# A minibinder against a peptidase A2 domain, change by change

The starting design was an 88-residue helical minibinder, modelled against a peptidase A2 domain-containing protein from the TACK group of archaea.

Target sequence: MRVLMGFVKVRAGIFNPAAPERTVEVDGIVDTGAIYTVIRRDILEGLGIKPSRRRRFKAFGGYVERDVGDAGLILMGERRVVPVIFGETEDTMVIGVTALEIFGLEVDPVRGTLKEAELLLL

Starting design: QIYYFTFEEIVSNPSLLLIVARHYMKRLAEKEKFTEEDREKIREFLEELLEGSEGNEKSRAIAKRLLYEHENDPEFWRKFADRFNIFQ

Predicted complex (target, then binder):
């Protein structure tokens, strides 16, 4: 049996806030089931981005520790600093919910893209 | 643009395999009723992942674990669909 899964693909710029003139473009996916953005360690370290702490995460087989830091992200022409988890070798880049919220973005499921989020103030 | 990953892309990348499996189960978790047919569909999906991941030991280990949990925990699909970043 063949299973086909649809995801919103993105191409994001990554930069070090301390040296923002250098950027690297990385392909990844939007995962609204992920809280934090995940970027491979080799990309982050190559930009000189250092982890600021380690955190424990609930994982498939128990708990794992991962390095966490802050990275510059470029999405849809805007630049923001977002929290990131330092991913392992071969991890797919994942744009998580906290990044979408910082950018004020949401998924457009009809077009398969990102769009400005509708913000409600009551 | 919405992009559909091929089966080969999924089984050759352990992190992608986990993401796809969670999304598949999450869509089923959002159904009003979860049926025995849905449970069998998940089993068939996981068996295909296991068979297709012979060339990638990390992917195979993940597929084996997913199948084991699915077979032995009737609530596994809900627990796995939780909104966490997914790690091996």
């Amino acid at each position: 049996m063949r299973v086909l899964m649809g995801f919103v693909k993105v191409r994001a710029g990554i930069f070090n806030p301390a040296a923002p003139e250098r950027t690297v473009e990385v392909d990844g996916i939007v995962d609204t089931g992920a809280i934090y953005t995940v970027i491979r360690r080799d990309i982050l370290e190559g930009l000189g981005i250092k982890p600021s702490r380690r955190r424990r995460f609930k994982a498939f087989g128990g708990y794992v520790e991962r390095d966490v830091g802050d990275a510059g992200l470029i999405l849809m022409g805007e630049r923001r600093v977002v929290p990131v988890i330092f991913g392992e070798t071969e991890d797919t880049m994942v744009i998580g919910v906290t990044a979408l919220e910082i950018f004020g973005l949401e998924v457009d499921p009809v077009r398969g893209t990102l769009k400005e989020a509708e913000l409600l103030l009551l | 643009q919405i992009y559909y990953f091929t089966f080969e892309e999924i089984v050759s990348n352990p992190s992608l395999l986990l993401i796809v499996a969670r999304h598949y189960m999450k869509r089923l978790a959002e159904k009003e009723k979860f049926t025995e047919e849905d449970r069998e569909k998940i089993r068939e999906f996981l068996e295909e992942l296991l068979e297709g991941s012979e060339g990638n030991e990390k992917s195979r280990a993940i597929a084996k674990r997913l199948l084991y949990e699915h077979e032995n925990d009737p609530e596994f699909w809900r627990k796995f669909a939780d909104r966490f970043n997914i790690f091996q």

The binder's N-terminal segment ran alongside the target's, with a backbone hydrogen bond from binder Tyr3 to target Phe7. Helix 2 lay across target Met5, Phe7 and Ile29, and its Arg22 formed a salt bridge with target Asp31. Helices 4 and 5 gathered around target Phe60, while the binder's C-terminal tail reached target Tyr36, Phe57 and Ile85.

All structures and binding effects here were computed, not measured, and may be mistaken.

## The two ends of the binder

The first candidate combined I2L/F5D/E48Y/F80E. Binder Ile2 had rested on target Gly6 and Gly112, Phe5 on target Phe7 and Ile29, Glu48 on target Met1, and Phe80 on target Phe60. It underperformed the start in silico. No reliable pose emerged, but putting carboxylates where two aromatic rings had met hydrophobic surface was a likely cause.

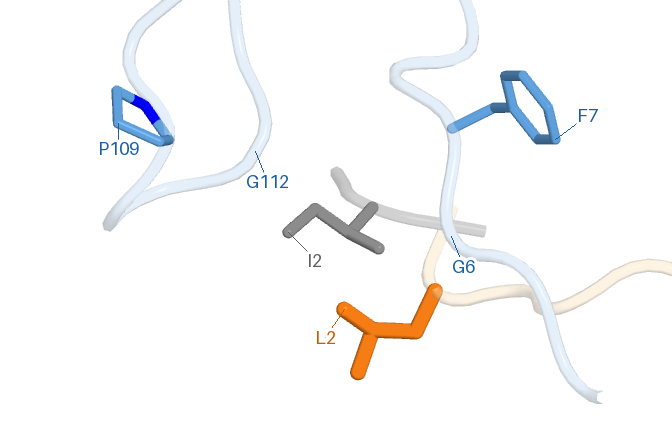
I2L, laid onto the earlier pose near target Gly6, Phe7 and Gly112, with the old side chain gray, the new one orange and target residues blue. In every panel, a dashed line is a polar contact in that particular model; the description keeps to bonds found in a majority of the models.

N85I replaced a tail asparagine that touched target Ala34, Tyr36 and Ile85 and hydrogen-bonded to the backbone of target Ile35 and Tyr36. The prediction hardly moved, so the start remained the working design. The isoleucine only grazed target Ile35, Phe57 and Lys58, suggesting that the asparagine's hydrogen bonds contributed less than their appearance implied.

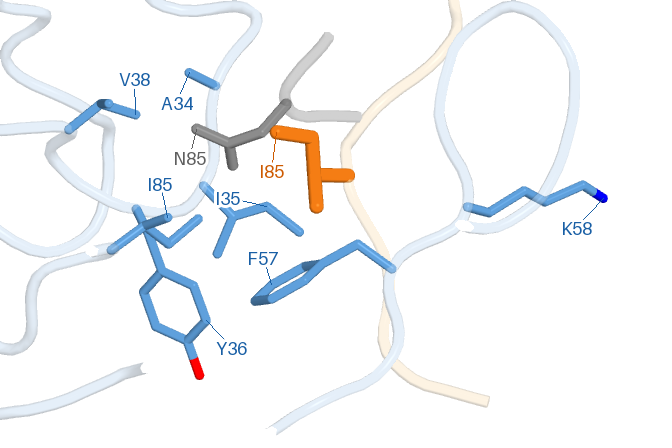
N85I among target Ala34, Ile35, Tyr36, Phe57 and Lys58.

Q1S/I2R/R65Q/L66I involved two patches. Binder Gln1 and Ile2 had sat against target Gly112, and binder Arg65 and Leu66 against target Phe60. This candidate came out about level in silico. Binder Ser1 made a backbone hydrogen bond with target Lys9, Arg2 bonded to the backbone of target Pro109 and Gly112, and both new helix 4 residues still met target Phe60. Backbone pairing can accommodate many side chains, which may explain the tolerance at the tip.

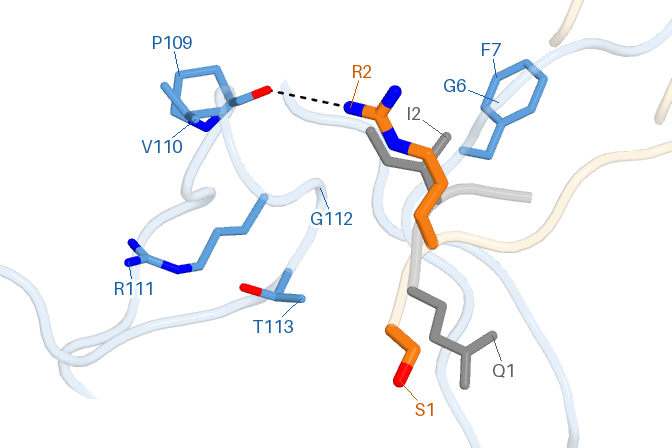
Q1S and I2R beside target Gly6, Pro109 and Gly112.

In I2V/H23F/E48Q/N85Y, the newly varied position was binder His23, which touched target Met5 and Phe7 and hydrogen-bonded to target Asp31. Neither a gain nor a loss was predicted. Binder Val2, Phe23 and Gln48 kept their predecessors' neighbours, though the histidine's hydrogen bond was gone, and Tyr85 leaned on target Phe57. A new salt bridge from binder Lys58 to target Glu90 may have offset the lost polar contacts.

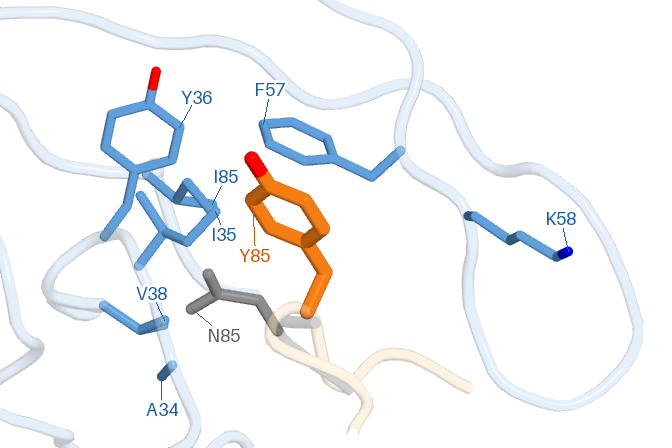
N85Y near target Tyr36, Phe57 and Ile85.

Next came Y4L/E48I/I62Y/L66V. Binder Tyr4 had covered target Met5 and Gly6, and Glu48 had touched target Met1. Binder Leu66 met target Phe60, which Ile62 only brushed. The result was a predicted loss. The complex could not be modelled with confidence, so removing the ring at position 4 and crowding position 62 were only possible explanations.

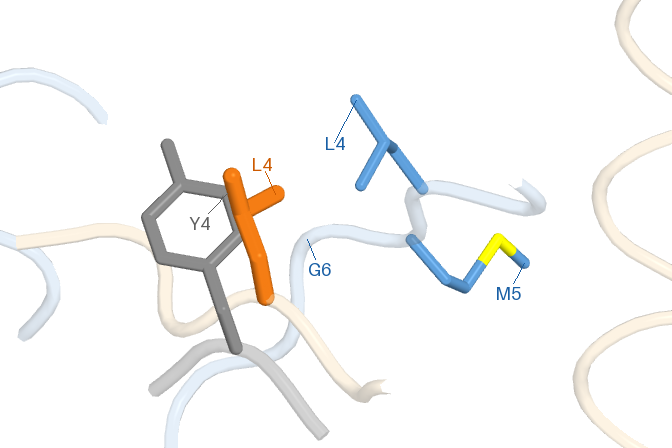
Y4L alongside target Leu4, Met5 and Gly6.

## Around the target's acidic loop

S15R/I62H/Q88W altered binder Ser15, which sat against target Asp91 and hydrogen-bonded to the backbone of target Thr92. Binder Ile62 and Gln88 had made only glancing contact with target Phe60 and Val64, respectively. The candidate underperformed in silico and had no dependable pose. Arginine might seem suited to an acidic loop, but its bulk may have been awkward there, and the other changes could equally have been responsible.

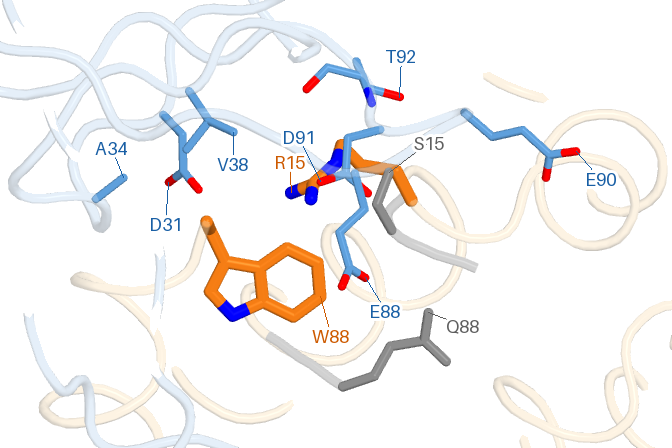
S15R and Q88W, laid onto the earlier pose, with target Asp31, Glu90, Asp91 and Thr92.

S15N changed that same serine alone, and it roughly matched the working design in silico. Asparagine preserved both the contact with target Asp91 and the bond to target Thr92, so a compact polar side chain appeared sufficient.

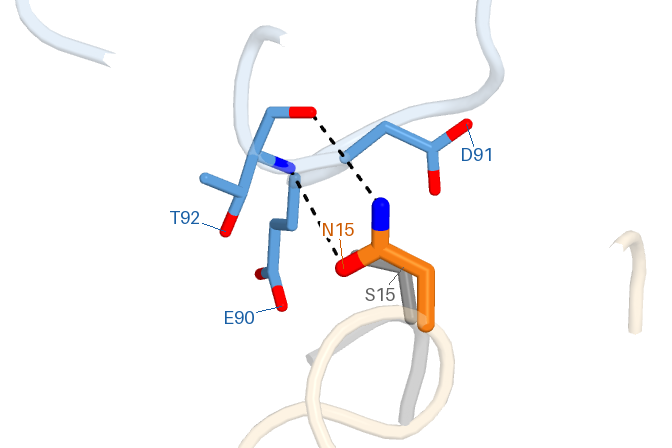
S15N next to target Glu90, Asp91 and Thr92.

F5E/N85V/F87Q revisited binder Phe5 and Asn85 and added Phe87, whose ring lay on target Phe57 and Ile85 while its backbone bonded to that of target Phe60. A loss was predicted, with no trustworthy placement of the binder. Since position 85 had tolerated the similar isoleucine, the polar replacements for the phenylalanines were the stronger suspects.

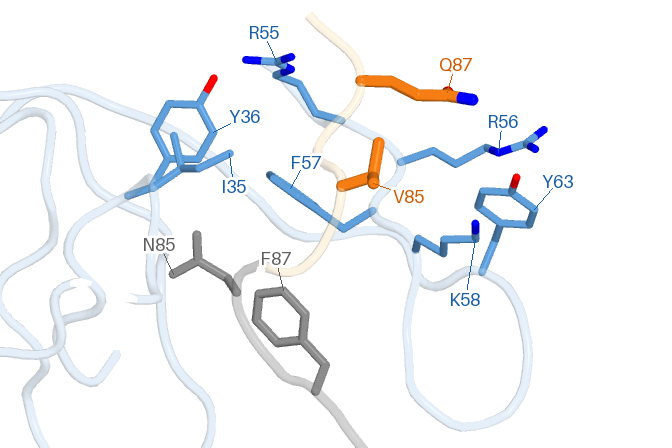
N85V and F87Q, laid onto the earlier pose, near target Ile35, Tyr36 and Phe57.

## Along the target's N-terminal segment

F7Y added a hydroxyl to binder Phe7, a helix 1 residue with no lasting target contact. It outperformed the start in silico and became the working design. The tyrosine just reached target Met1, while binder Arg27 eased away from target Met5. These small shifts did not explain the gain.

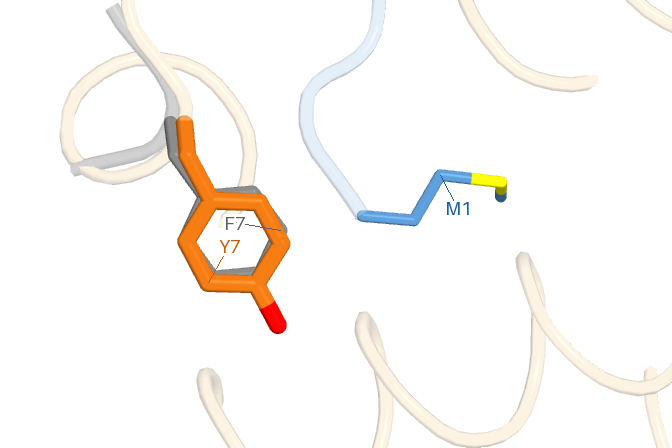
F7Y beside target Met1.

On that background, Y3E/F5V/L16V changed binder Tyr3, which lay against target Lys9, Phe5, which covered target Phe7 and Ile29, and Leu16, which skimmed target Ile29 and Thr92. The combination brought a predicted loss. No convincing pose was obtained, though stripping two aromatic rings from the binder's N-terminal segment plausibly left too little surface to hold it in place.

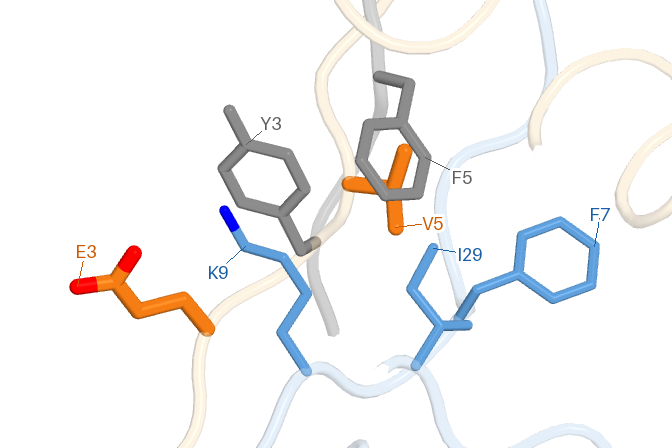
Y3E and F5V with target Phe7, Lys9 and Ile29.

Q1S/H23R/I62L/F84Y followed. Binder Gln1 had bonded to target Gly112, His23 had touched target Met5 and Phe7, Ile62 had grazed target Phe60, and Phe84 had rested on target Gly33 and Ile35. The computed outcome was essentially unchanged, and the changes were not kept. Binder Arg23 added a bond to the backbone of target Gly6, and Leu62 closed on target Phe60. Perhaps cancelling this, binder Tyr84 sat loosely, Arg22 lost its salt bridge, and Phe87 lost its backbone bond.

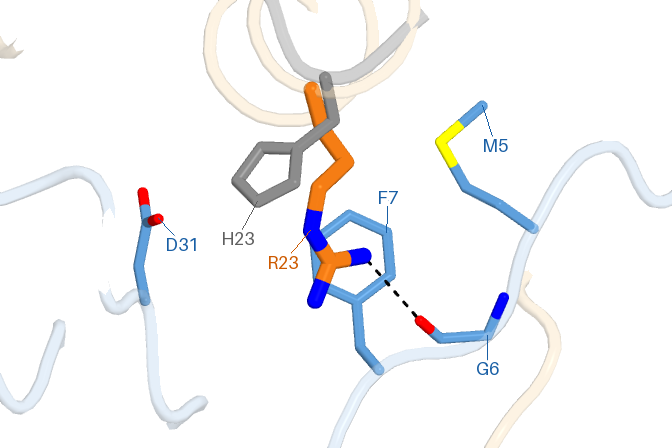
H23R among target Met5, Gly6, Phe7 and Asp31.

With Y24L/R27L/W77Y, two changes fell beside target Met5, which binder Tyr24 contacted and Arg27 scarcely reached. Binder Trp77 had no stable partner on the target. The predicted gain was large, and all three were carried forward. Both leucines settled against target Met5, while binder Tyr77 stayed off the interface. Elsewhere, binder Ile62 engaged target Phe60 and Arg83 reached target Val97. Flanking a methionine with aliphatic side chains made chemical sense, but no single change could be credited.

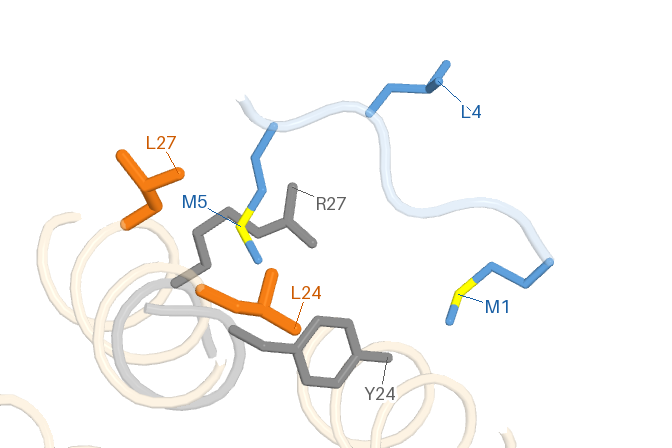
Y24L and R27L near target Met1, Leu4 and Met5.

L18G/I19Q/H23V lay wholly within helix 2. Binder Leu18 had touched target Phe60, Ile19 had met target Phe7 and Thr92, and His23 had covered target Met5 and Phe7 while bonding to the backbone between them. This candidate underperformed by a wide margin in silico and could not be placed reliably. Glycine tends to destabilize helices, glutamine is polar and valine is short, so each could have weakened this largely hydrophobic face.

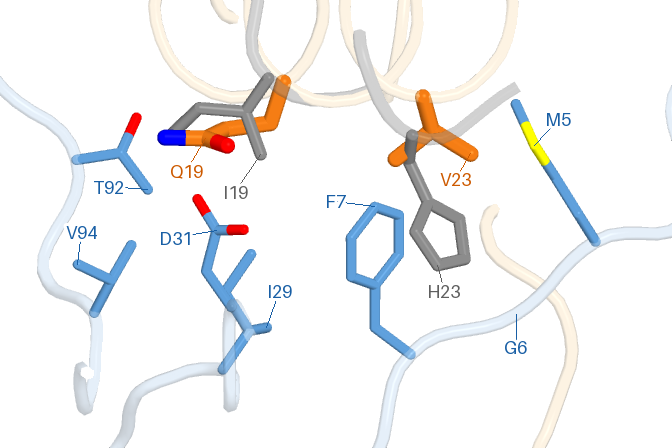
I19Q and H23V, laid onto the earlier pose, with target Met5, Phe7, Ile29 and Thr92.

I10V trimmed a methyl group from binder Ile10, which had no consistent target contact. It produced a predicted loss. The valine touched target Leu4, and binder Phe5 gained a backbone bond with target Met5, but binder Leu16 lost its bond to target Thr92 and Arg83 left target Gly33 and Val97. The cost may have come from this wider rearrangement.

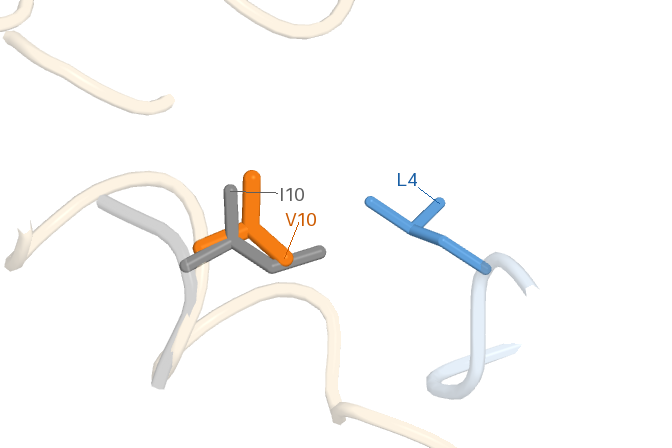
I10V beside target Leu4.

I10V/A21V/L24Y/R83Q combined that change with three others. Binder Ala21, like Ile10, lacked a steady contact, Leu24 lay on target Met5, and Arg83 spanned target Gly33, Ile35 and Val97. The set outperformed the working design in silico and replaced it. Binder Val10 brushed target Val3, Val21 stayed off the interface, the restored Tyr24 met target Met5, and Gln83 only skimmed target Gly33 and Lys58.

Meanwhile, binder Ile2 reached target Phe7 and Tyr4 bonded to target Arg2, although some backbone bonds at the binder's ends disappeared. A closer fit between the N-terminal segments might explain the gain. Because I10V alone had been unfavorable, the benefit presumably came from its companions or from the combination.

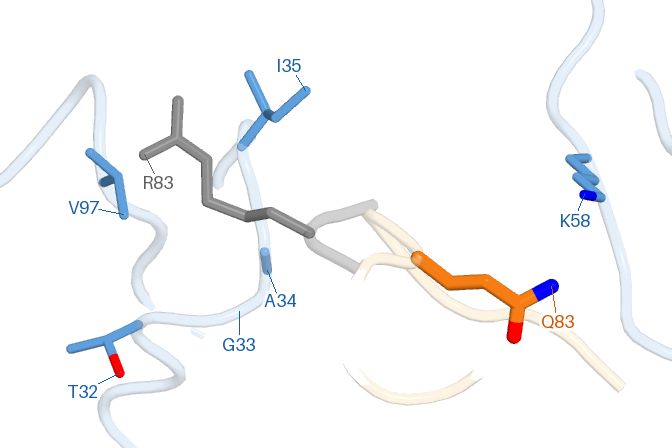
R83Q among target Gly33, Ile35, Lys58 and Val97.

## The tail and the surface around target Phe57

In L66F/F84Y/F87M, binder Leu66 had touched target Phe60 and Phe84 had touched target Ile35. Binder Phe87 was by then nestled among target Phe57, Ala59, Val64, Arg66, Ile85 and Asp91. A large loss was predicted. Binder Phe66 still met target Phe60 and Tyr84 sat loosely, while Met87 shifted to target Tyr36, Arg55 and Phe57, giving up the backbone bond with target Phe60. F84Y had been tolerated in another combination, so suspicion fell mainly on the missing ring at position 87, although extra bulk at 66 could have contributed.

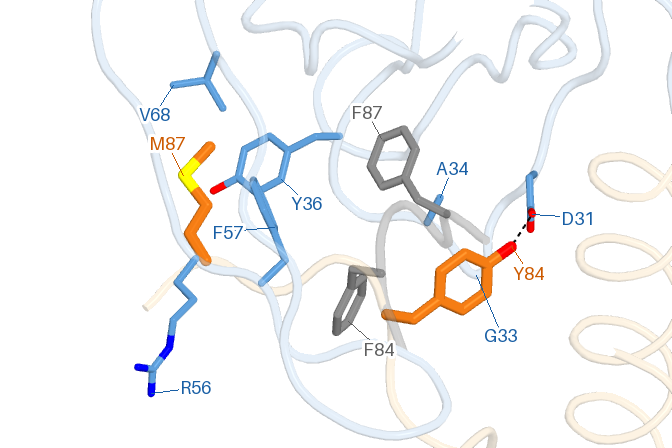
F84Y and F87M, with the old binder laid onto the new pose, near target Gly33, Tyr36 and Phe57.

F45M/N85V/F87E changed binder Phe45, which lay on target Val3 and Met5, together with Asn85 and Phe87 in the tail sites already described. It underperformed heavily in silico. Binder Met45 moved to target Leu4, and Val85 hardly reached target Lys58. Binder Glu87 made a backbone hydrogen bond to target Arg66 but brought its charge close to target Glu90 and Asp91. Repulsion probably compounded the loss of aromatic packing.

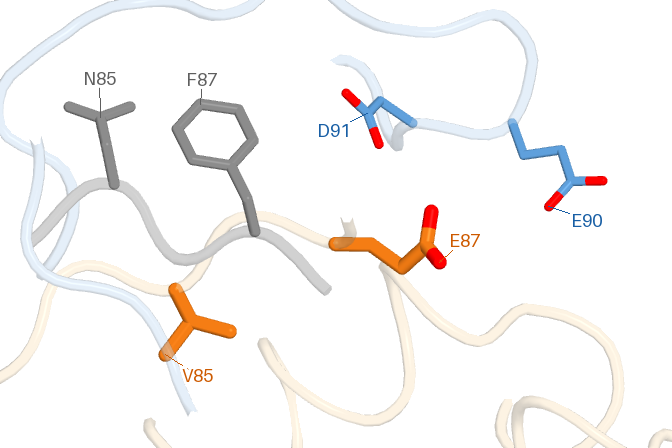
N85V and F87E, with the old binder laid onto the new pose, and target Glu90 and Asp91.

## The interface as a whole

The best design carried F7Y/I10V/A21V/R27L/W77Y/R83Q, with position 24 back at its original tyrosine. It far outperformed the start in silico, and its interface was modelled with confidence.

Final design: QIYYFTYEEVVSNPSLLLIVVRHYMKLLAEKEKFTEEDREKIREFLEELLEGSEGNEKSRAIAKRLLYEHENDPEFYRKFADQFNIFQ

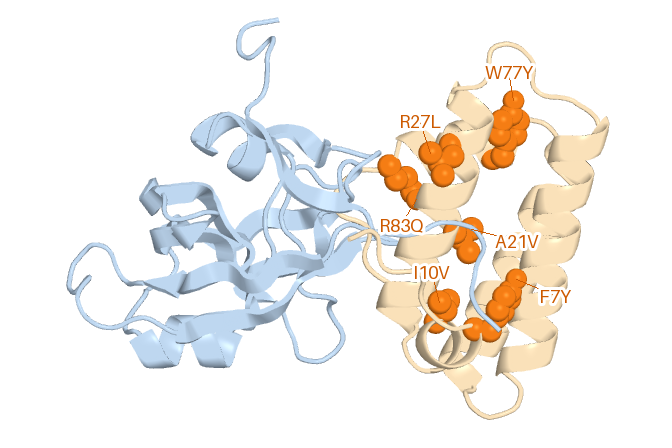
The final complex, with the target pale blue, the binder pale orange and the side chains that differ from the start as orange spheres.

The predictions favored a binder that followed the target's N-terminal segment with backbone hydrogen bonds and aromatic residues at binder positions 3, 4 and 5. Tyrosine at binder position 7 was the only change to give a predicted gain on its own. Helix 2 did best with hydrophobic residues at 18, 19, 24 and 27, facing target Phe60, Phe7 and Met5, although Leu27 made no steady contact in the final model. Binder Ile62, Leu66 and Phe80 completed the nonpolar surroundings of target Phe60, and the tail fared best with phenylalanine at 87, against target Phe57 and Ile85. Most of these preferences were inferred from grouped changes.

Binder position 15 suited a small polar residue, while positions 1, 2 and 85 accepted varied side chains and 23 accepted phenylalanine or arginine. The predictions argued against combinations that put acids at binder positions 3, 5 or 80, thinned the hydrophobic face of helix 2, or replaced the ring at 87, whether with a flexible methionine or with a negative charge beside the target's acidic loop.